A helical minibinder against a Mesorhizobium DUF982 protein

The site on this DUF982 domain-containing protein, from an unclassified Mesorhizobium, poses a mixed chemical problem. Strands bearing nonpolar side chains lie beside a glycine-containing loop with accessible backbone groups, and charged residues are scattered around them. A binder must cover the greasy surface while accommodating the polar groups. Every structure and outcome here was predicted by computer, and binding was never measured.

The target sequence: MSAYLLNVDRNAFAKVFAADRNAVGISGLPETPFETAEEAFKAAVAMRDTGDHPLVRVWVEGAGMVDFPQIEELLEYWTNNPE

The starting binder, which met it with helices 1 and 3: NYGFEADLTGLNKYSIVEILRELQNALLRIVREEGGEVVEEAKEDARAFAEKVKEALREEYRDDPRLFSELASMVEHLLEVIKYALEEVKKELQ

The predicted pose of the binder on its target:
């Protein structure tokens, strides 16, 4: 795993950003807050997997915007390295 | 640009959404009227406007860099949503 990914705090406040495939473009506030980045990443994977949400990303406090595939890489790392 | 203007004072996350949604609707109307050939120009105009929004945010929140970073990230995300919408309309016109 890339060293820069280790700077993302799994317990930091985060927001999932997404769009709605069934809307033409911007349909409202694009963010959903989560208490931790790990929770946000799990939600982001679930949203991506529904096929209903293009452009799923996670903003993490202290790290900024995180995209796929880094979301999956970090989540796998955290799963294999419990705190 | 296509004549889109907005008041960029007192921005917050809700007004950013509304302003960028208005830009999106104006650009989509132009693409539907003029054809898919103008989509790349519309994307350039959207980027230019997004940069103006971020510049206004930088000035308003110069004493709160965390909030600036969060709102600027939202602007960047919404720009990508606009670009996605423009491409979808281009596909419909083909």
């Amino acid at each position: 795993m890339s060293a820069y990914l280790l700077n993302v705090d799994r317990n930091a406040f985060a927001k999932v950003f997404a769009a709605d495939r069934n809307a033409v473009g911007i349909s409202g506030l694009p963010e959903t807050p989560f208490e931790t980045a790990e929770e946000a990443f799990k939600a982001a994977v679930a949203m991506r997997d529904t096929g209903d949400h293009p452009l799923v990303r996670v903003w993490v406090e202290g790290a900024g915007m995180v995209d796929f595939p880094q979301i999956e890489e970090l989540l796998e790392y955290w799963t294999n390295n419990p705190e | 640009n296509y004549g889109f203007e907005a008041d960029l004072t007192g921005l917050n996350k809700y007004s950013i959404v509304e302003i960028l949604r208005e830009l999106q609707n104006a650009l989509l109307r132009i693409v539907r009227e003029e054809g898919g050939e103008v989509v790349e120009e519309a994307k350039e105009d959207a980027r230019a406007f997004a940069e103006k929004v971020k510049e206004a945010l930088r000035e308003e929140y110069r004493d709160d860099p965390r909030l600036f970073s969060e709102l600027a990230s939202m602007v960047e995300h919404l720009l990508e949503v606009i670009k996605y919408a423009l491409e979808e309309v281009k596909k419909e016109l083909q």

Residues belong to the binder unless assigned to the target.

The first design combined E80D and V81Y in helix 3. E80 had rested against target R57, and V81 against target A19, G25, I26 and L55. The modelled interaction got weaker, and the starting binder was kept. D80 formed a salt bridge and Y81 hydrogen-bonded to the target backbone, but Q24 and H77 each lost a backbone hydrogen bond, so accommodating tyrosine may have disturbed its neighbours.

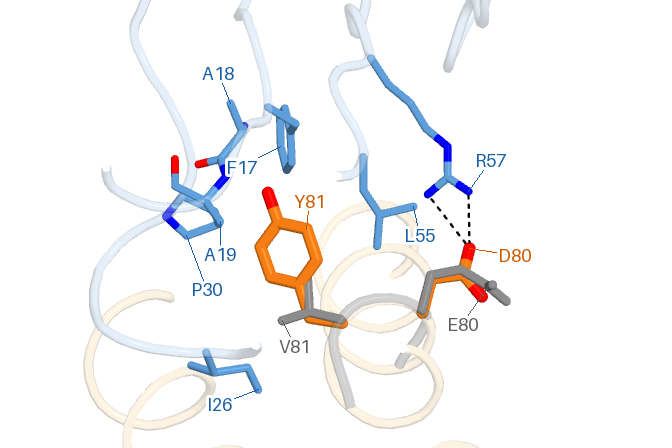
V81Y and E80D near target A18, A19 and R57, with old side chains gray, new ones orange and target residues blue. In every panel, a dashed line is a polar contact in that particular model; only those that persist from model to model count as bonds in the text.

Next came S73V with V81W. S73 had only grazed target W59 and M65, while V81 sat between the target's strands and loop. The modelled interface improved, making this the best design so far. V73 reached target F17, and W81 spread over target A19, D20, G25, I26 and P30, hydrogen-bonding to the G25 backbone. Both added nonpolar surface, and either could have supplied the gain.

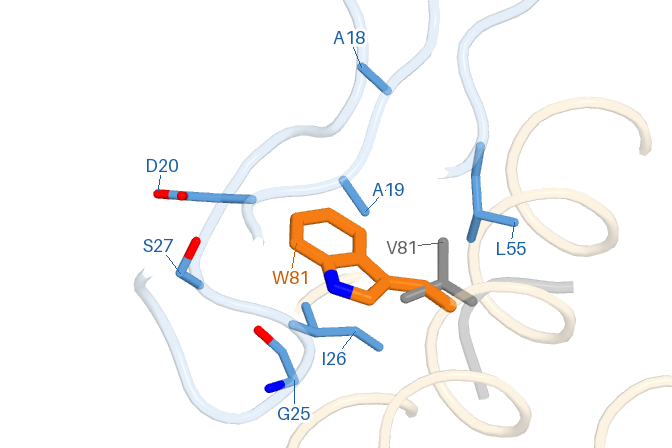
V81W beside target A19, G25 and I26.

E80D was then tried alone, where the glutamate now scarcely met target L55 and R57. The modelled interaction got stronger, and the substitution was carried forward. D80 made a salt bridge with target R57, its shorter chain presumably placing the charge better. In hindsight, this cast suspicion on tyrosine in the first design.

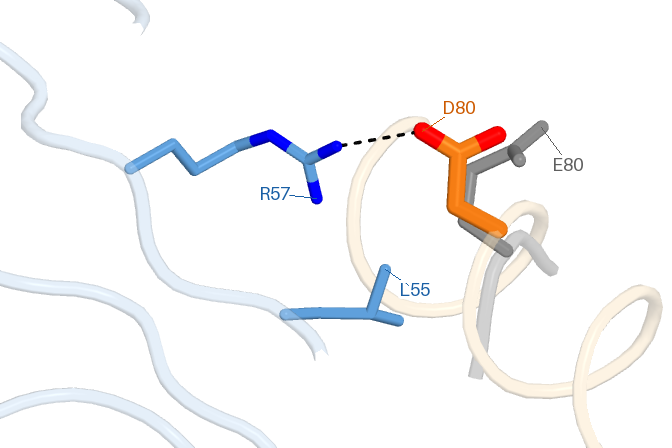
E80D with target L55 and R57.

R21M and M74V followed. R21, in helix 1, had leaned on target I26, and M74 on target F17 and L29. The modelled interface deteriorated sharply. M21 held on to target I26, but V74 no longer reached target L29, and H77 lost two hydrogen bonds. Valine may have been too short to support that patch.

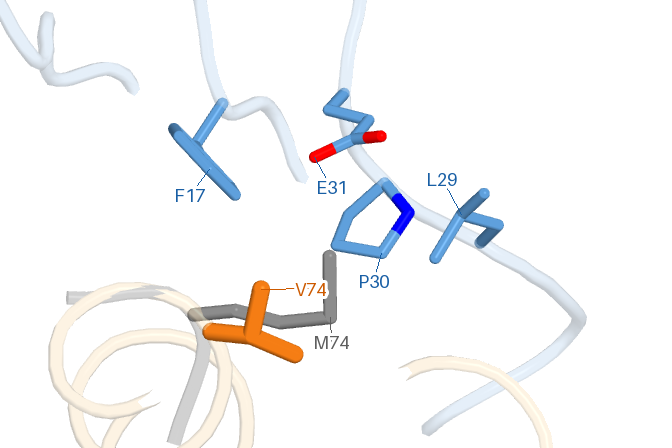
M74V near target F17 and L29.

Another design paired K13T with R21Y, both in helix 1. K13 had touched target L29 and formed a salt bridge with target E31, while R21 lay on target I26. The modelled interaction became much weaker. No reliable binding arrangement emerged, so blaming the lost lysine charge is only a guess.

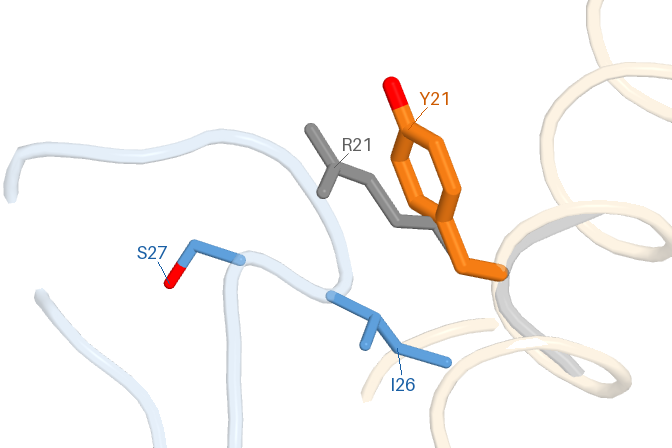
R21Y overlaid on the earlier design's pose, beside target I26 and S27.

L20F came with R66Y. L20 had brushed target I26, while R66, in helix 3, contacted target F13 and W59 and paired with target E61. This time the modelled interface deteriorated. F20 remained marginal and Y66 touched only target G62, suggesting that a useful salt bridge had been traded for little packing.

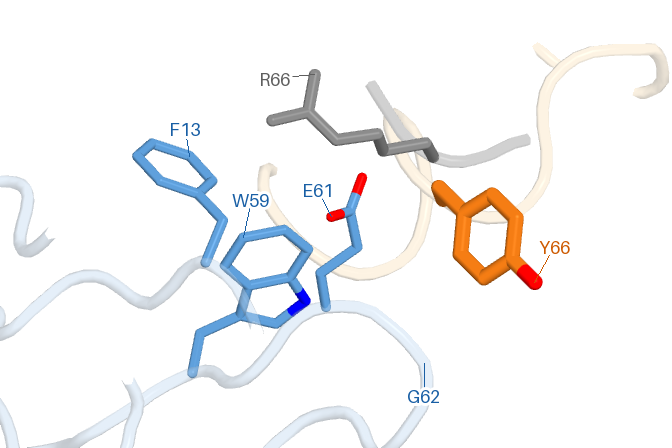
R66Y among target F13, W59, E61 and G62.

S69T and E88D changed a serine that hydrogen-bonded to target W59 and a glutamate with no persistent partner. The result was a far weaker modelled interaction. T69 lost the bond, perhaps hindered by its extra methyl group, and H77 lost its bond to target R57. These small changes do not fully explain so large a drop.

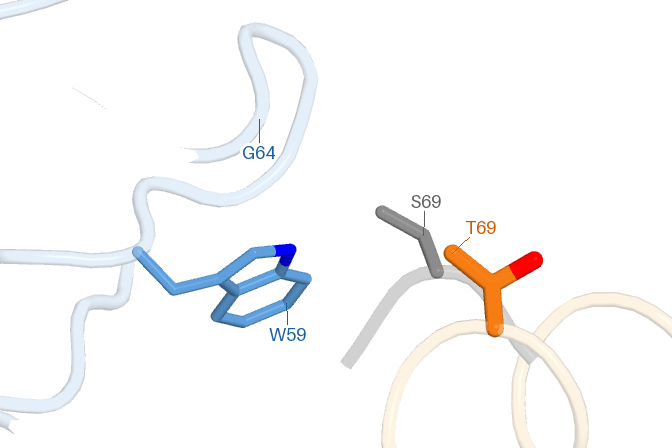
S69T near target W59 and G64.

Q24R was combined with S69P. Q24, in helix 1, had lain along target G25 and I26, hydrogen-bonding to the latter's backbone, and S69 had its bond to target W59. The modelled interface deteriorated badly. Neither replacement kept a steady contact, and proline, lacking an amide hydrogen, may also have distorted helix 3.

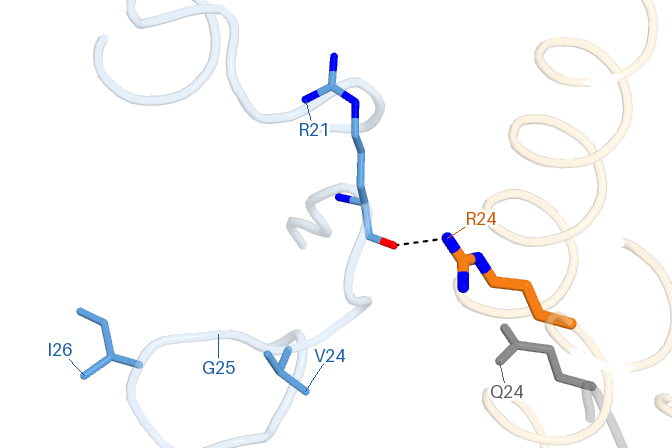
Q24R beside target V24, G25 and I26.

V73L and L78F enlarged two nonpolar residues. V73 had nestled against target F17, W59 and M65, and L78 against target I26 and P30. The modelled interaction got much weaker, with no dependable placement of the binder. Crowding is plausible, but there were no trustworthy contacts to confirm it.

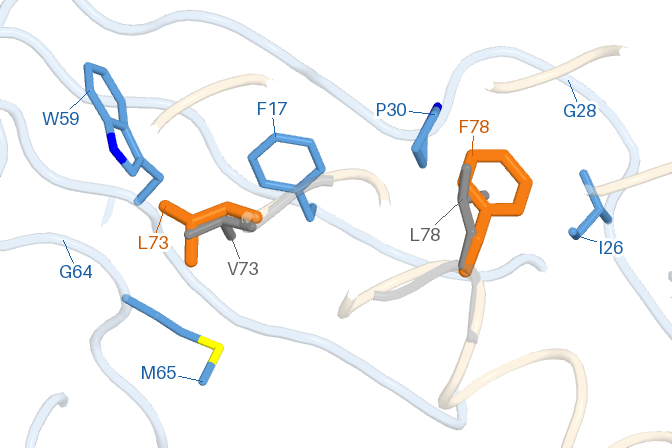
V73L and L78F overlaid on the earlier design's pose, near target F17, I26, P30 and W59.

Then came E70I with H77F. E70 had touched target W59 and paired with target K15, close to the like charge of target E31. H77 had covered target F17, A18, P30, L55 and R57, hydrogen-bonding to A18 and R57. The modelled interface improved, and this became the best design so far. I70 retained target W59, while F77 added target A19 and L29. Better nonpolar packing and relief of repulsion may together have outweighed the lost polar bonds.

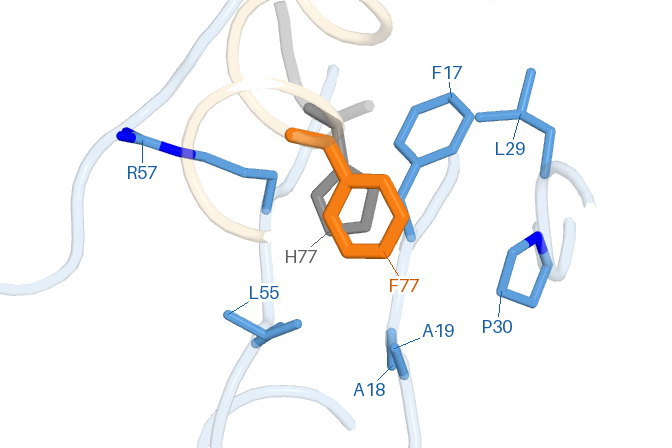
H77F among target F17, A19, L29, P30 and L55.

Q24R returned, now with W81V. Q24 had hydrogen-bonded to the backbone of target V24 and I26, and W81 to that of target A23 and V24 while packing broadly. A weaker modelled interaction resulted. R24 hardly reached the loop and V81 touched only target L55, so two grips on that loop were probably loosened at once.

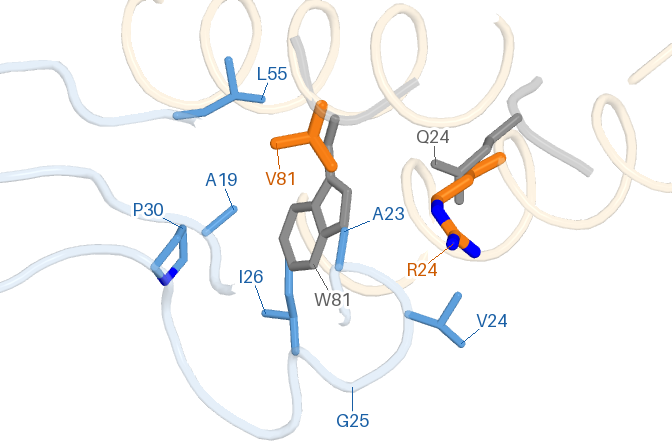
W81V and Q24R along target A23, V24, G25 and I26.

V73N and F77L altered the neighbours that shared target F17, with F77 also spanning the target surface from L29 to R57. The modelled interface deteriorated. Polar N73 let go of target F17, and L77 kept only target F17, P30 and L55, consistent with thinner coverage of the nonpolar patch.

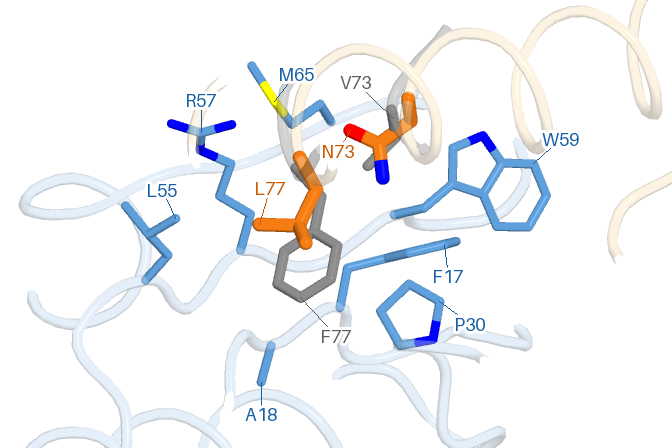
F77L and V73N near target F17, L55 and W59.

R21W and I82Y put large rings beside target I26, which R21 had rested on and I82 had skimmed. The modelled interaction weakened greatly. W21 touched target G25 and I26, Y82 found no stable partner, and Q24 lost its hold on target I26. The added bulk may have displaced the glutamine.

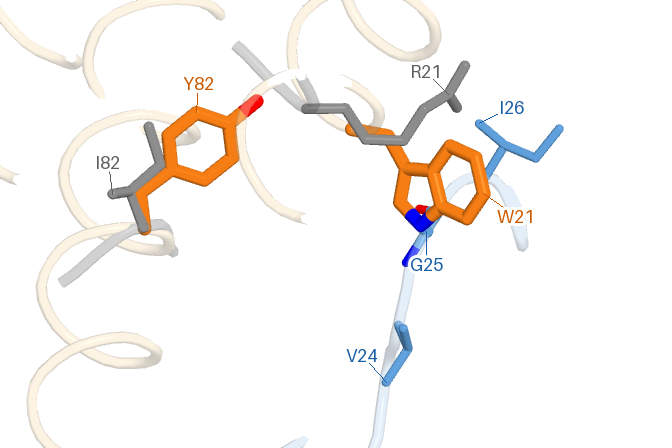
R21W and I82Y around target V24, G25 and I26.

I70M alone replaced an isoleucine lying against target W59. The modelled interaction was essentially unchanged, and isoleucine stayed. M70 contacted target K15 as well as W59, suggesting that this position tolerates different nonpolar shapes.

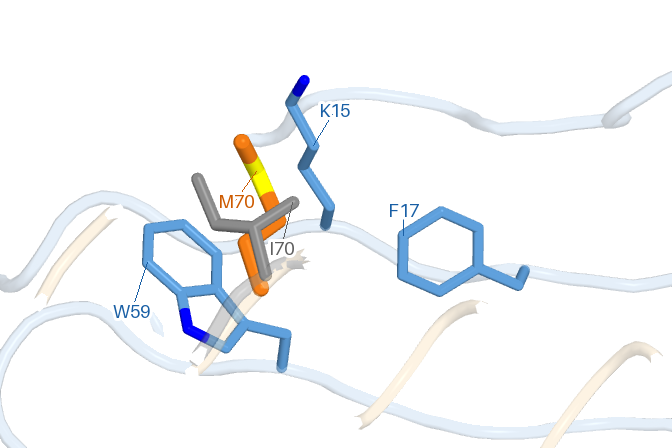
I70M with target K15, F17 and W59.

K13I was paired with F77Y. K13 had supplied the salt bridge to target E31, and F77 had filled the patch around target F17 and L55. The modelled interface deteriorated severely, leaving no credible bound pose. Either losing the charge or burying a hydroxyl could have been responsible.

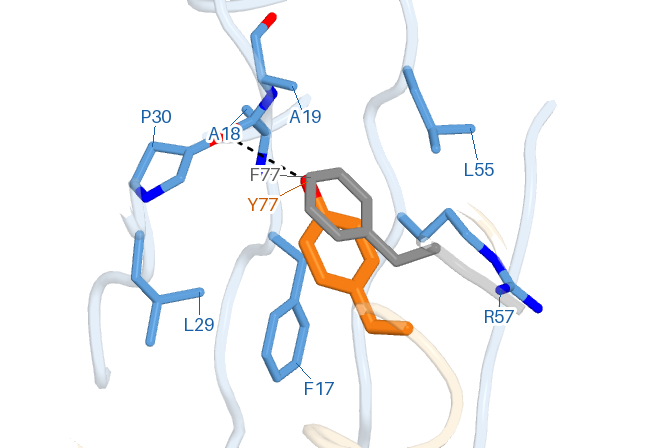
F77Y overlaid on the earlier design's pose, among target F17, A19, P30 and L55.

W81F and A85M changed the tryptophan bonded to the target's loop and an alanine just touching target V24. The modelled interaction got weaker. M85 gained packing on target V24 and G25, but F81 lost target A23, P30 and both backbone hydrogen bonds. Phenylalanine probably could not match the indole's breadth and polar NH.

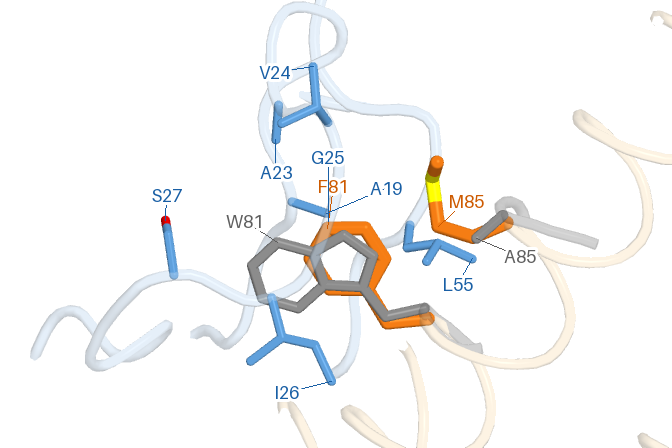
W81F and A85M beside target A23, V24, G25 and I26.

The best design overall carried E70I, S73V, H77F, D80 from the E80D substitution, and V81W. Its modelled interaction was far stronger than at the start, and its interface was confidently predicted.

Its sequence: NYGFEADLTGLNKYSIVEILRELQNALLRIVREEGGEVVEEAKEDARAFAEKVKEALREEYRDDPRLFSILAVMVEFLLDWIKYALEEVKKELQ

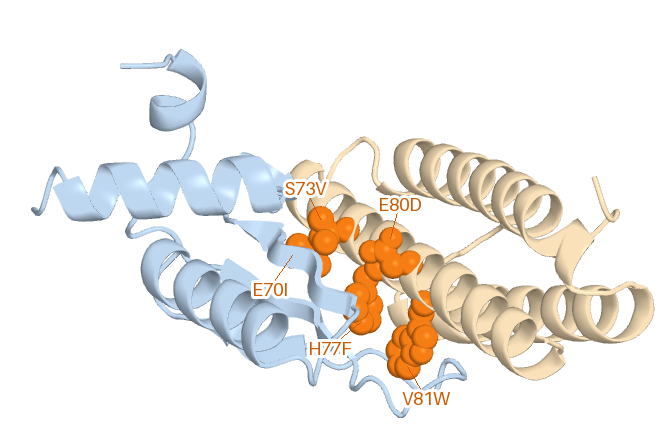
The final complex, with the target pale blue, the binder pale orange and side chains differing from the start as orange spheres.

The predictions favor a nonpolar face on helix 3: phenylalanine at 77 over target F17 and L55, tryptophan at 81 against the target's loop, valine at 73, methionine at 74, and isoleucine or methionine at 70 on target W59. Around it they favor polar partners, with D80 meeting target R57, K13 target E31, R66 target E61, S69 target W59, and Q24 the loop backbone. They disfavor shrinking 74, 77 or 81, tyrosine at 77 or 81, extra bulk near target I26, and removing those polar partners. Most of these preferences are inferred from paired substitutions, and only the gain from D80 and the tolerance at 70 were seen in isolation.